The target was a YcxB family protein from Bacillaceae: MKGVHIILHQHPYYSVRREIDHFNFEQKKIEQEHWVTLYEDRLVTEEKEYAIEQVFDLSYKMLSARYGFFYLHTTKGVTTLHIKKSPEEFIQKFRTVEKK

The starting binder was a nanobody (VHH): EVQLVESGGGLVQPGGSLRLSCAASGFTGSIIVTGWFRQAPGQEREFVALINFELGEIDYEDSAKGRFTISRDNAKNTVYLQMNSLKPEDTGVYFCAAVADRPSGSGTDEYWGQGTQVTVSS

Co-folded model of the target and the binder:
Amino acid sequence: MKGVHIILHQHPYYSVRREIDHFNFEQKKIEQEHWVTLYEDRLVTEEKEYAIEQVFDLSYKMLSARYGFFYLHTTKGVTTLHIKKSPEEFIQKFRTVEKK
Amino acid sequence: EVQLVESGGGLVQPGGSLRLSCAASGFTGSIIVTGWFRQAPGQEREFVALINFELGEIDYEDSAKGRFTISRDNAKNTVYLQMNSLKPEDTGVYFCAAVADRPSGSGTDEYWGQGTQVTVSS
Repeated sequence: MKGVHIILHQHPYYSVRREIDHFNFEQKKIEQEHWVTLYEDRLVTEEKEYAIEQVFDLSYKMLSARYGFFYLHTTKGVTTLHIKKSPEEFIQKFRTVEKK
Repeated sequence: EVQLVESGGGLVQPGGSLRLSCAASGFTGSIIVTGWFRQAPGQEREFVALINFELGEIDYEDSAKGRFTISRDNAKNTVYLQMNSLKPEDTGVYFCAAVADRPSGSGTDEYWGQGTQVTVSS
């Protein structure tokens, strides 16, 4: 089968990158938005790609209405993504492709 | 051993102020976020305020905005909740919670303190 490029669902997550201000040697924090993306055969983050069978479970905890963590339980361990809204739709879609 | 120790609770009149402290110790991983939750009798724990150490973002539940201020002392791994204009509805046990990375990089753990009582009554 040719490569699968159809995005089934995406969810935004966030990280912080530190940069040095060029004259003051002060650190500046820059928030970056990223997407965890579900395809038919894989789940892709900014740093890693997982085959669906490498992902045992997805769970999350919202600490507030606008702050939480999305947990990817994989063969390589648990990856934690900082999120600002509930990933329930992503998880429900994952359940359909996890199939079995 | 990881510990979160709350202090600063007490009895206060409506309109009064209290400052809660949460001292964190024993963490081997980086603390990502620290926050305050409260539990009134017969109810579930509810979010009050949090501060994200990496992003510097602060979030409050709606009734706390303008009255409560969360802050941290980077040197002491201590987070504070300044509570002003207290109302009887603020009465409850206030819990400090933290989420930290595991040193192995294999995820995060949640930690909770034992709580400190805040009572707002005439």

The site lay mostly on target strands. Leu63, Tyr67 and Phe69 offered a largely hydrophobic surface, accompanied by the basic Lys61, Arg66 and Lys84. The binder's CDR2 loop reached target Val16 and Glu31, while CDR3 lay near target Val78 and Thr80. Numbering is sequential along each chain and follows no antibody scheme. All structures and outcomes were computed rather than measured, with each replacement judged by how a predicted interface scored.

## Candidate 1: F53L/D59E/S106N

Binder Asp59 hydrogen-bonded to target Ser64 and formed a salt bridge with Arg66, while binder Phe53 and Ser106 only grazed target Lys29 and Val78, respectively. Replacing all three left the score about level, and the starting design was kept.

Glu59 preserved both polar interactions, as might be expected of another carboxylate. Asn106 gained contacts with target Gly77 and the Lys76 backbone, but binder Ile32 lost its packing on target Phe69. Gains and losses may have canceled.

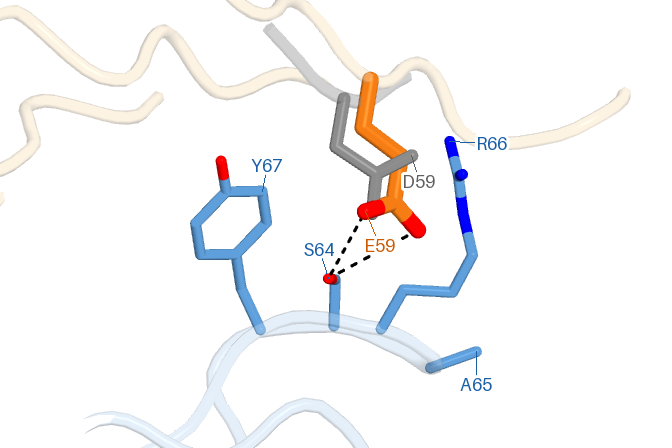
D59E beside target Ser64, Arg66 and Tyr67, with the old side chain gray, the new one orange and target residues blue. The close-ups each come from a single predicted structure, whose polar contacts are dashed; the text goes by what most predictions agree on, which may be fewer bonds.

## Candidate 2: L55I/E57R/T108Q

Binder Leu55 rested against target Val16, Glu31 and His82, and binder Thr108 against target Thr80. Binder Glu57 touched target Tyr67 and paired with Lys84, though it also sat near the like-charged Glu31. The calculation disfavored this candidate.

It could not be placed reliably on the target. Arginine may have traded repulsion from Glu31 for repulsion from Lys84, but no replacement was tested alone.

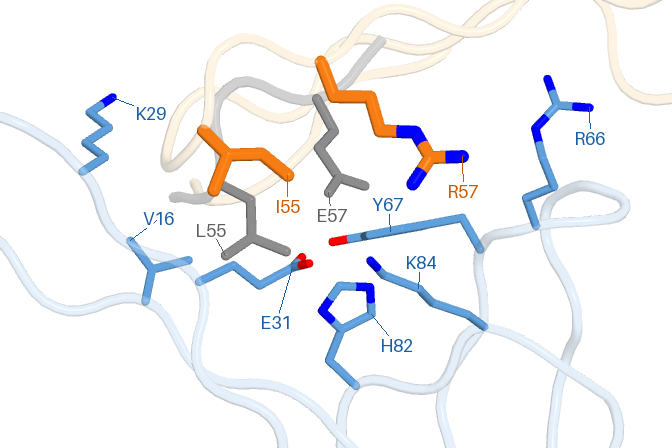
L55I/E57R among target Val16, Glu31, Tyr67, His82 and Lys84.

## Candidate 3: E110A

In CDR3, binder Glu110 lay against target Lys61 and formed a salt bridge with it. By the score, alanine was inferior to the starting residue. No dependable binding arrangement emerged, plausibly because a methyl group offered the lysine no opposite charge.

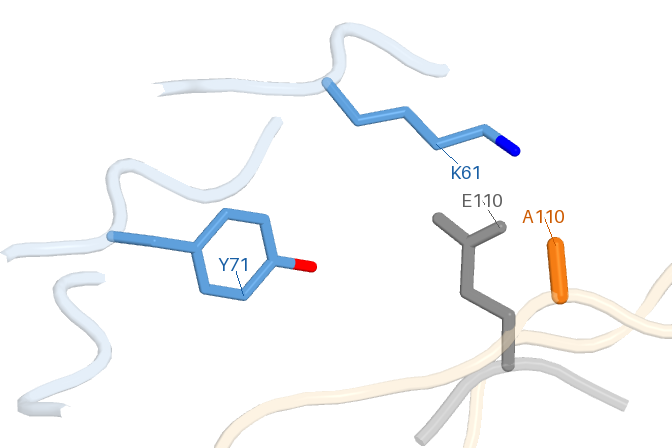
E110A near target Lys61 and Tyr71.

## Candidate 4: E54V

Binder Glu54, in CDR2, packed against target Val16. The valine candidate was disfavored relative to the start, and its position on the target was uncertain. A nonpolar residue might have seemed a natural partner for Val16, so the original contact did not explain the result.

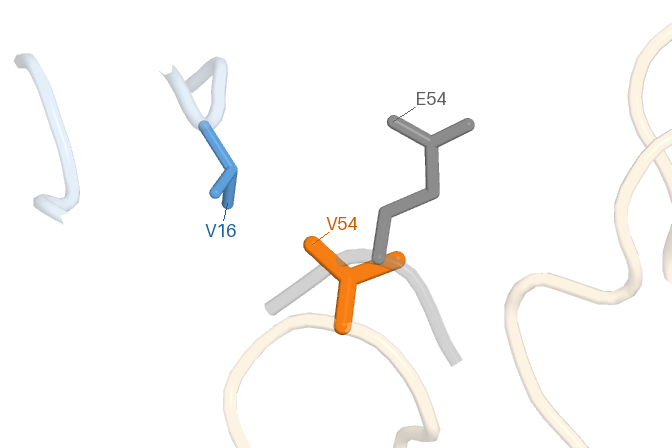
E54V beside target Val16.

## Candidate 5: N52H/T108V/E110T

Binder Asn52 both touched and hydrogen-bonded to target Tyr67, while binder Thr108 and Glu110 met target Thr80 and Lys61. This combination proved inferior to the start by the score and gave no trustworthy complex. Losing the charge at 110 was a possible cause, as with E110A, although the other replacements could have contributed.

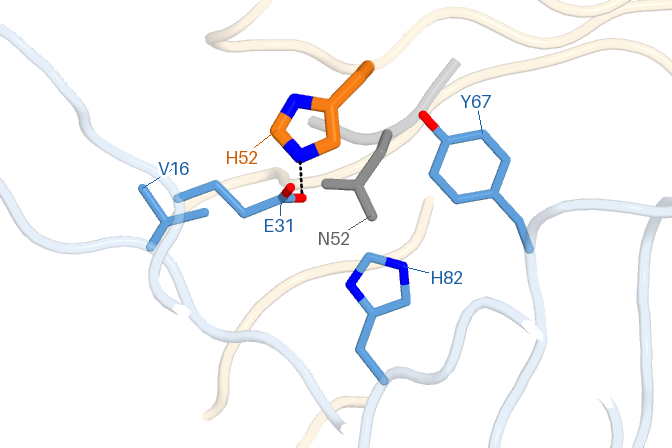
N52H with target Val16, Glu31, Tyr67 and His82.

## Candidate 6: D59W

Tryptophan replaced binder Asp59, the CDR2 partner of target Ser64 and Arg66. The calculation disfavored it, leaving the start as the best design so far. The prediction settled on no clear placement. A bulky, neutral indole could not supply the salt bridge and probably suited this polar spot poorly.

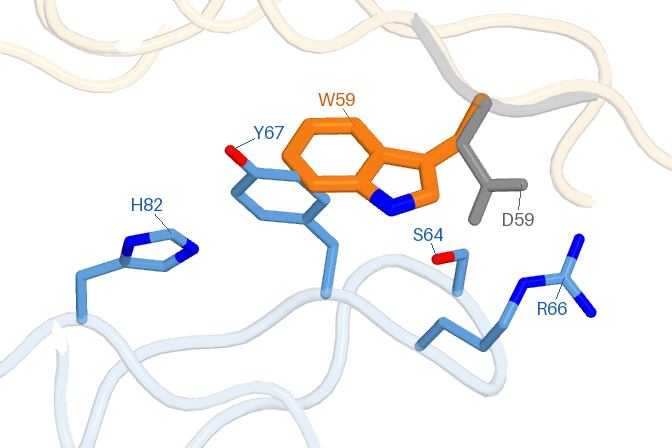
D59W laid onto the earlier design's pose, near target Ser64, Arg66 and Tyr67.

## Candidate 7: L55M/D101Y/S106T

Binder Leu55 contacted target Val16, Glu31 and His82. In CDR3, Asp101 had no consistent partner and Ser106 merely brushed target Val78. The calculation strongly favored this candidate, which became the best design so far, with all three replacements carried forward.

Met55 lay along target Val16, Lys29, Ile30 and Glu31, perhaps because its flexible, unbranched chain followed the surface more easily. Thr106 hydrogen-bonded to the backbone of target Val78, while Tyr101 found no lasting contact. This comparison alone could not divide the credit.

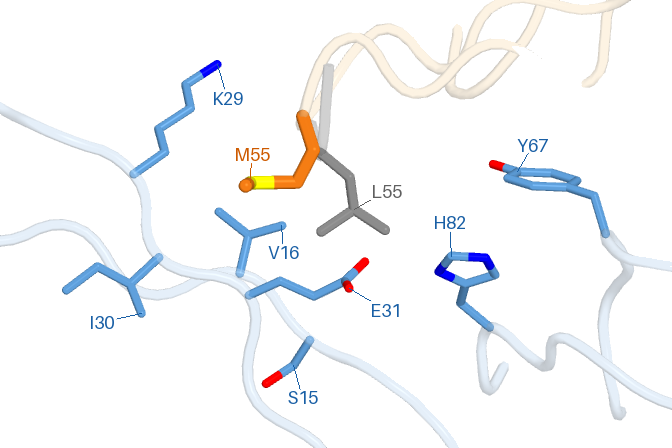
L55M among target Val16, Lys29, Ile30, Glu31 and His82.

## Candidate 8: M55L

Binder Met55, lying against target Val16 and Lys29 through Glu31, was returned to leucine while Tyr101 and Thr106 stayed. The result was far inferior by the score.

Leucine retained only target Val16 and Glu31. Binder Glu54 and Thr106 also lost their hydrogen bonds to target Lys29 and Val78, and binder Thr108 its packing on target Tyr71. Methionine therefore mattered in this background, possibly by seating the binder so that both CDR2 and CDR3 could engage.

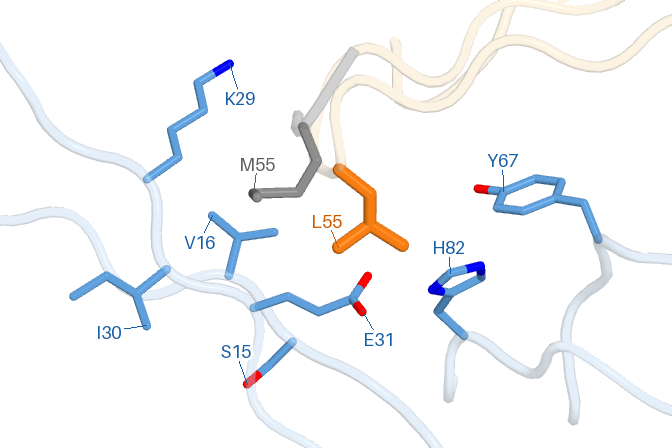
M55L with target Val16, Lys29, Ile30 and Glu31.

## Candidate 9: Y101D

Binder Tyr101, which had no persistent contact with the target, was changed back to aspartate. The calculation disfavored the reversal, so tyrosine stayed.

Asp101 likewise lacked a partner, yet binder Thr106 lost its bond to target Val78 and binder Thr108 no longer rested on target Tyr71. Tyrosine may have acted indirectly, by supporting the shape of CDR3.

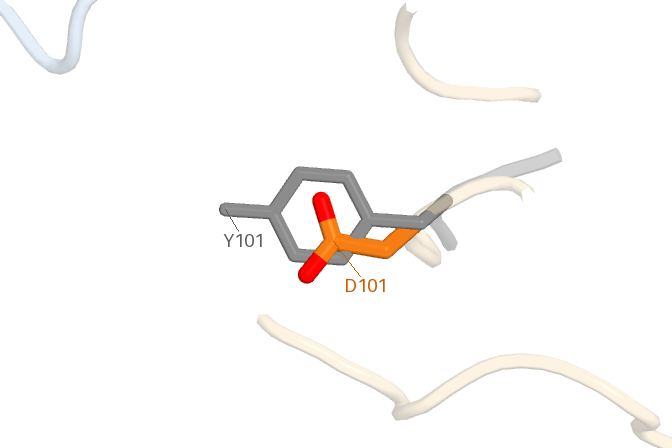
Y101D, with no target residue close enough to be drawn.

## Candidate 10: E110D

In the best design so far, binder Glu110 formed a salt bridge with target Lys61. Shortening it to aspartate gave a candidate superior by the score, and the replacement was carried forward.

Asp110 kept the salt bridge and also packed against the lysine. With one methylene fewer, it may have held the same charge in a better position.

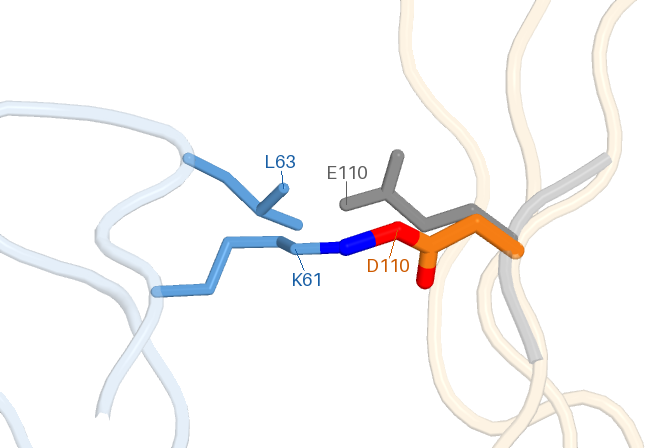
E110D beside target Lys61 and Leu63.

## Candidate 11: N52W

Binder Asn52, in CDR2, sat against target Tyr67 and hydrogen-bonded to it. Tryptophan here was heavily disfavored by the calculation.

The indole still touched Tyr67 and added packing and a hydrogen bond with target His82, but the bond to Tyr67 disappeared. The new contacts evidently did not compensate, suggesting that a small polar side chain fitted better.

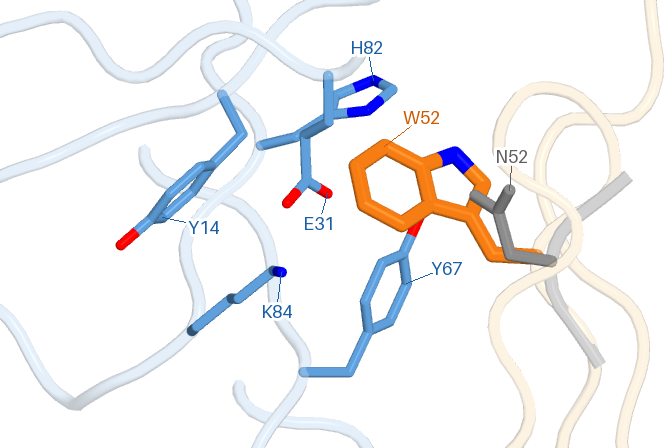
N52W among target Tyr14, Glu31, Tyr67, His82 and Lys84.

## Candidate 12: T28I/T106S/T108V

Binder Thr28, in CDR1, had no regular partner. Binder Thr106 bonded to the backbone of target Val78, and binder Thr108 met target Tyr71 through packing and a hydrogen bond. By the score, the candidate was far inferior to the best design so far.

Ile28 remained unengaged, and Ser106 only skimmed Val78. Val108 touched target Tyr71 and Thr80 but lacked a hydroxyl for bonding. Binder Val33 and Leu50 also lost their packing on target Leu63, as did binder Glu54 on target Val16. The missing CDR3 hydrogen bonds were a likely cause, though neither was isolated.

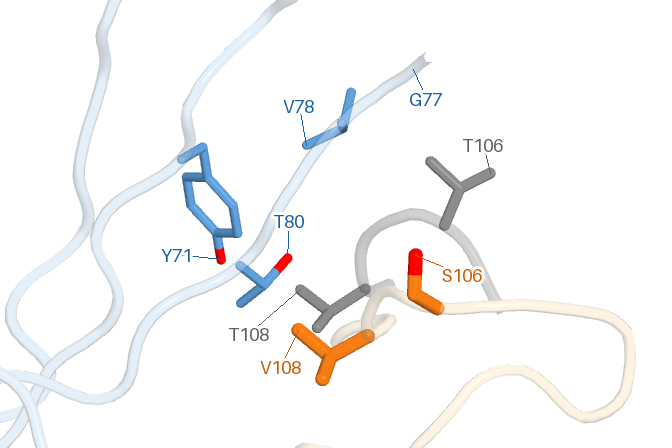
T106S/T108V near target Tyr71, Gly77, Val78 and Thr80.

## Candidate 13: D110V

Valine took the place of binder Asp110, the salt-bridge partner of target Lys61. The calculation strongly disfavored it and yielded no reliable pose. Together with the alanine and threonine candidates, this pointed to a need for negative charge at 110.

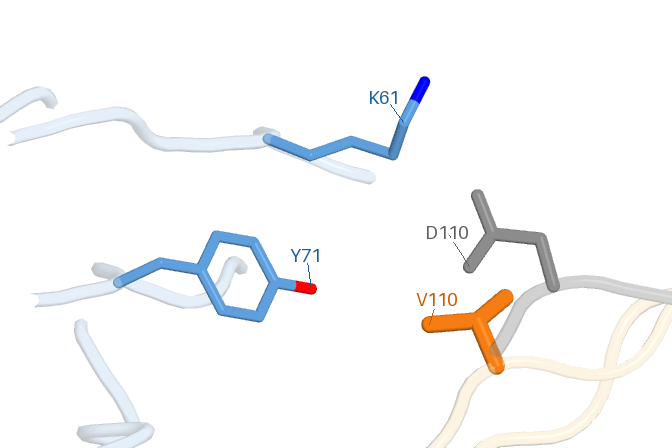
D110V with target Lys61 and Tyr71.

## Candidate 14: S104T

Binder Ser104, in CDR3, made no sustained contact with the target. Threonine was neither favored nor disfavored, and serine was retained. The new residue also had no stable partner, so its extra methyl group probably mattered little.

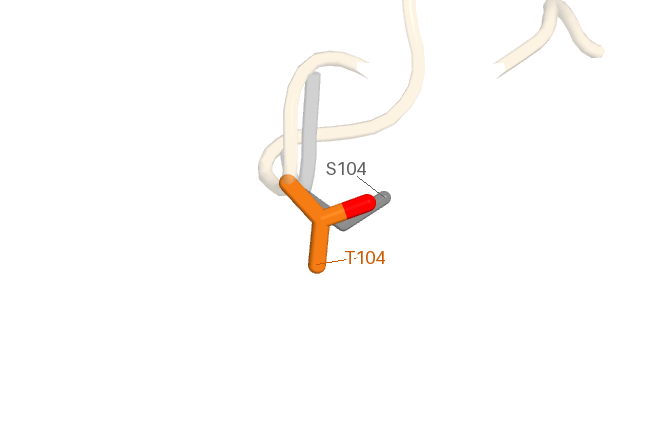
S104T, with no target residue near enough to be shown.

## Candidate 15: D59W

This replacement was now made in the best design so far, where binder Asp59 hydrogen-bonded to target Ser64 and met Arg66 through both packing and a salt bridge. The candidate was far inferior by the score. Again no convincing complex formed in the model, suggesting that improvements elsewhere could not make up for these interactions.

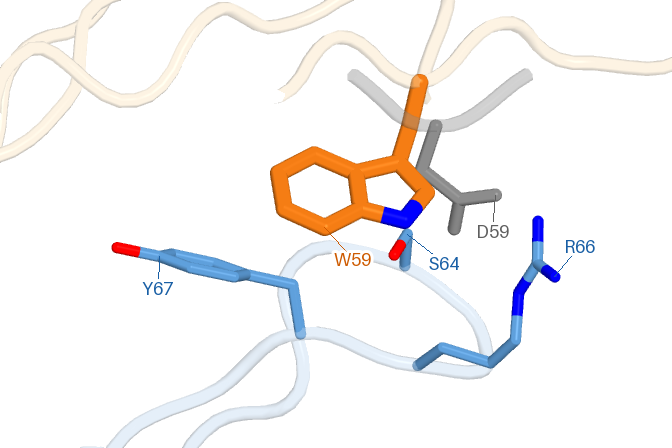
D59W beside target Ser64, Arg66 and Tyr67.

## Candidate 16: E54Q/M55P/T106I

Binder Glu54 touched target Val16 and made a backbone hydrogen bond to Lys29, and binder Met55 rested on both residues. Binder Thr106 bonded to the backbone of target Val78. The calculation disfavored this combination by a wide margin.

Its placement was unresolved. Proline may have distorted CDR2 while removing methionine's reach, and isoleucine lacked threonine's hydroxyl, but the effects could not be separated.

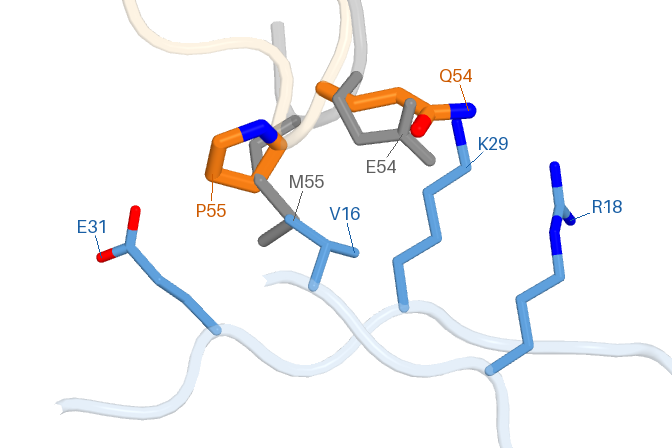
E54Q/M55P laid onto the earlier design's pose, near target Val16, Arg18, Lys29 and Glu31.

## The final design and the target's preferences

The best design overall was candidate 10, carrying L55M/D101Y/S106T/E110D: EVQLVESGGGLVQPGGSLRLSCAASGFTGSIIVTGWFRQAPGQEREFVALINFEMGEIDYEDSAKGRFTISRDNAKNTVYLQMNSLKPEDTGVYFCAAVAYRPSGTGTDDYWGQGTQVTVSS

It was far superior to the start by the score, and its interface was predicted with moderate confidence.

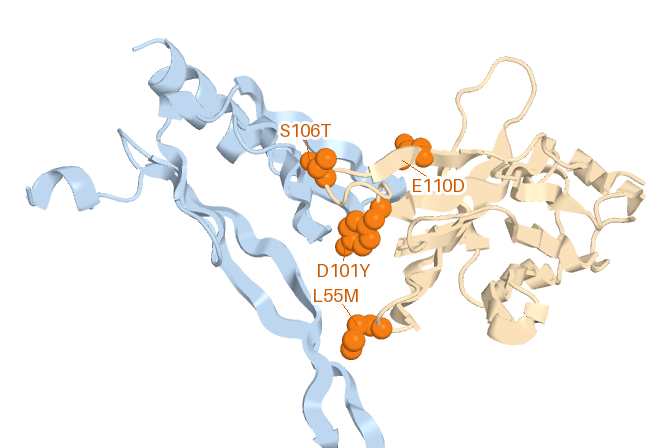
The final complex, with the target pale blue, the binder pale orange and side chains that differ from the start as orange spheres.

In the final model, binder Ile32, Val33, Phe37, Leu50 and Val99 covered the target's Leu63, Tyr67 and Phe69 surface, although none of these binder positions was varied. Around that patch, the predictions favored acids facing the target's basic residues: aspartate at binder 59 for Arg66, with glutamate apparently tolerated, and aspartate over glutamate at binder 110 for Lys61.

In CDR2, they favored a small polar Asn52 against target Tyr67, a flexible Met55 across target Val16 and Lys29, and glutamate over valine at 54. In CDR3, Tyr101 was preferred to aspartate despite lacking a steady contact. Binder Thr106 and Thr108 supplied hydrogen bonds to target Val78 and Tyr71, though both positions were tested only in combinations. The changes to avoid, by these predictions, were neutral residues at binder 59 or 110, bulky rings at 52, and leucine, or possibly other branched or rigid residues, at 55.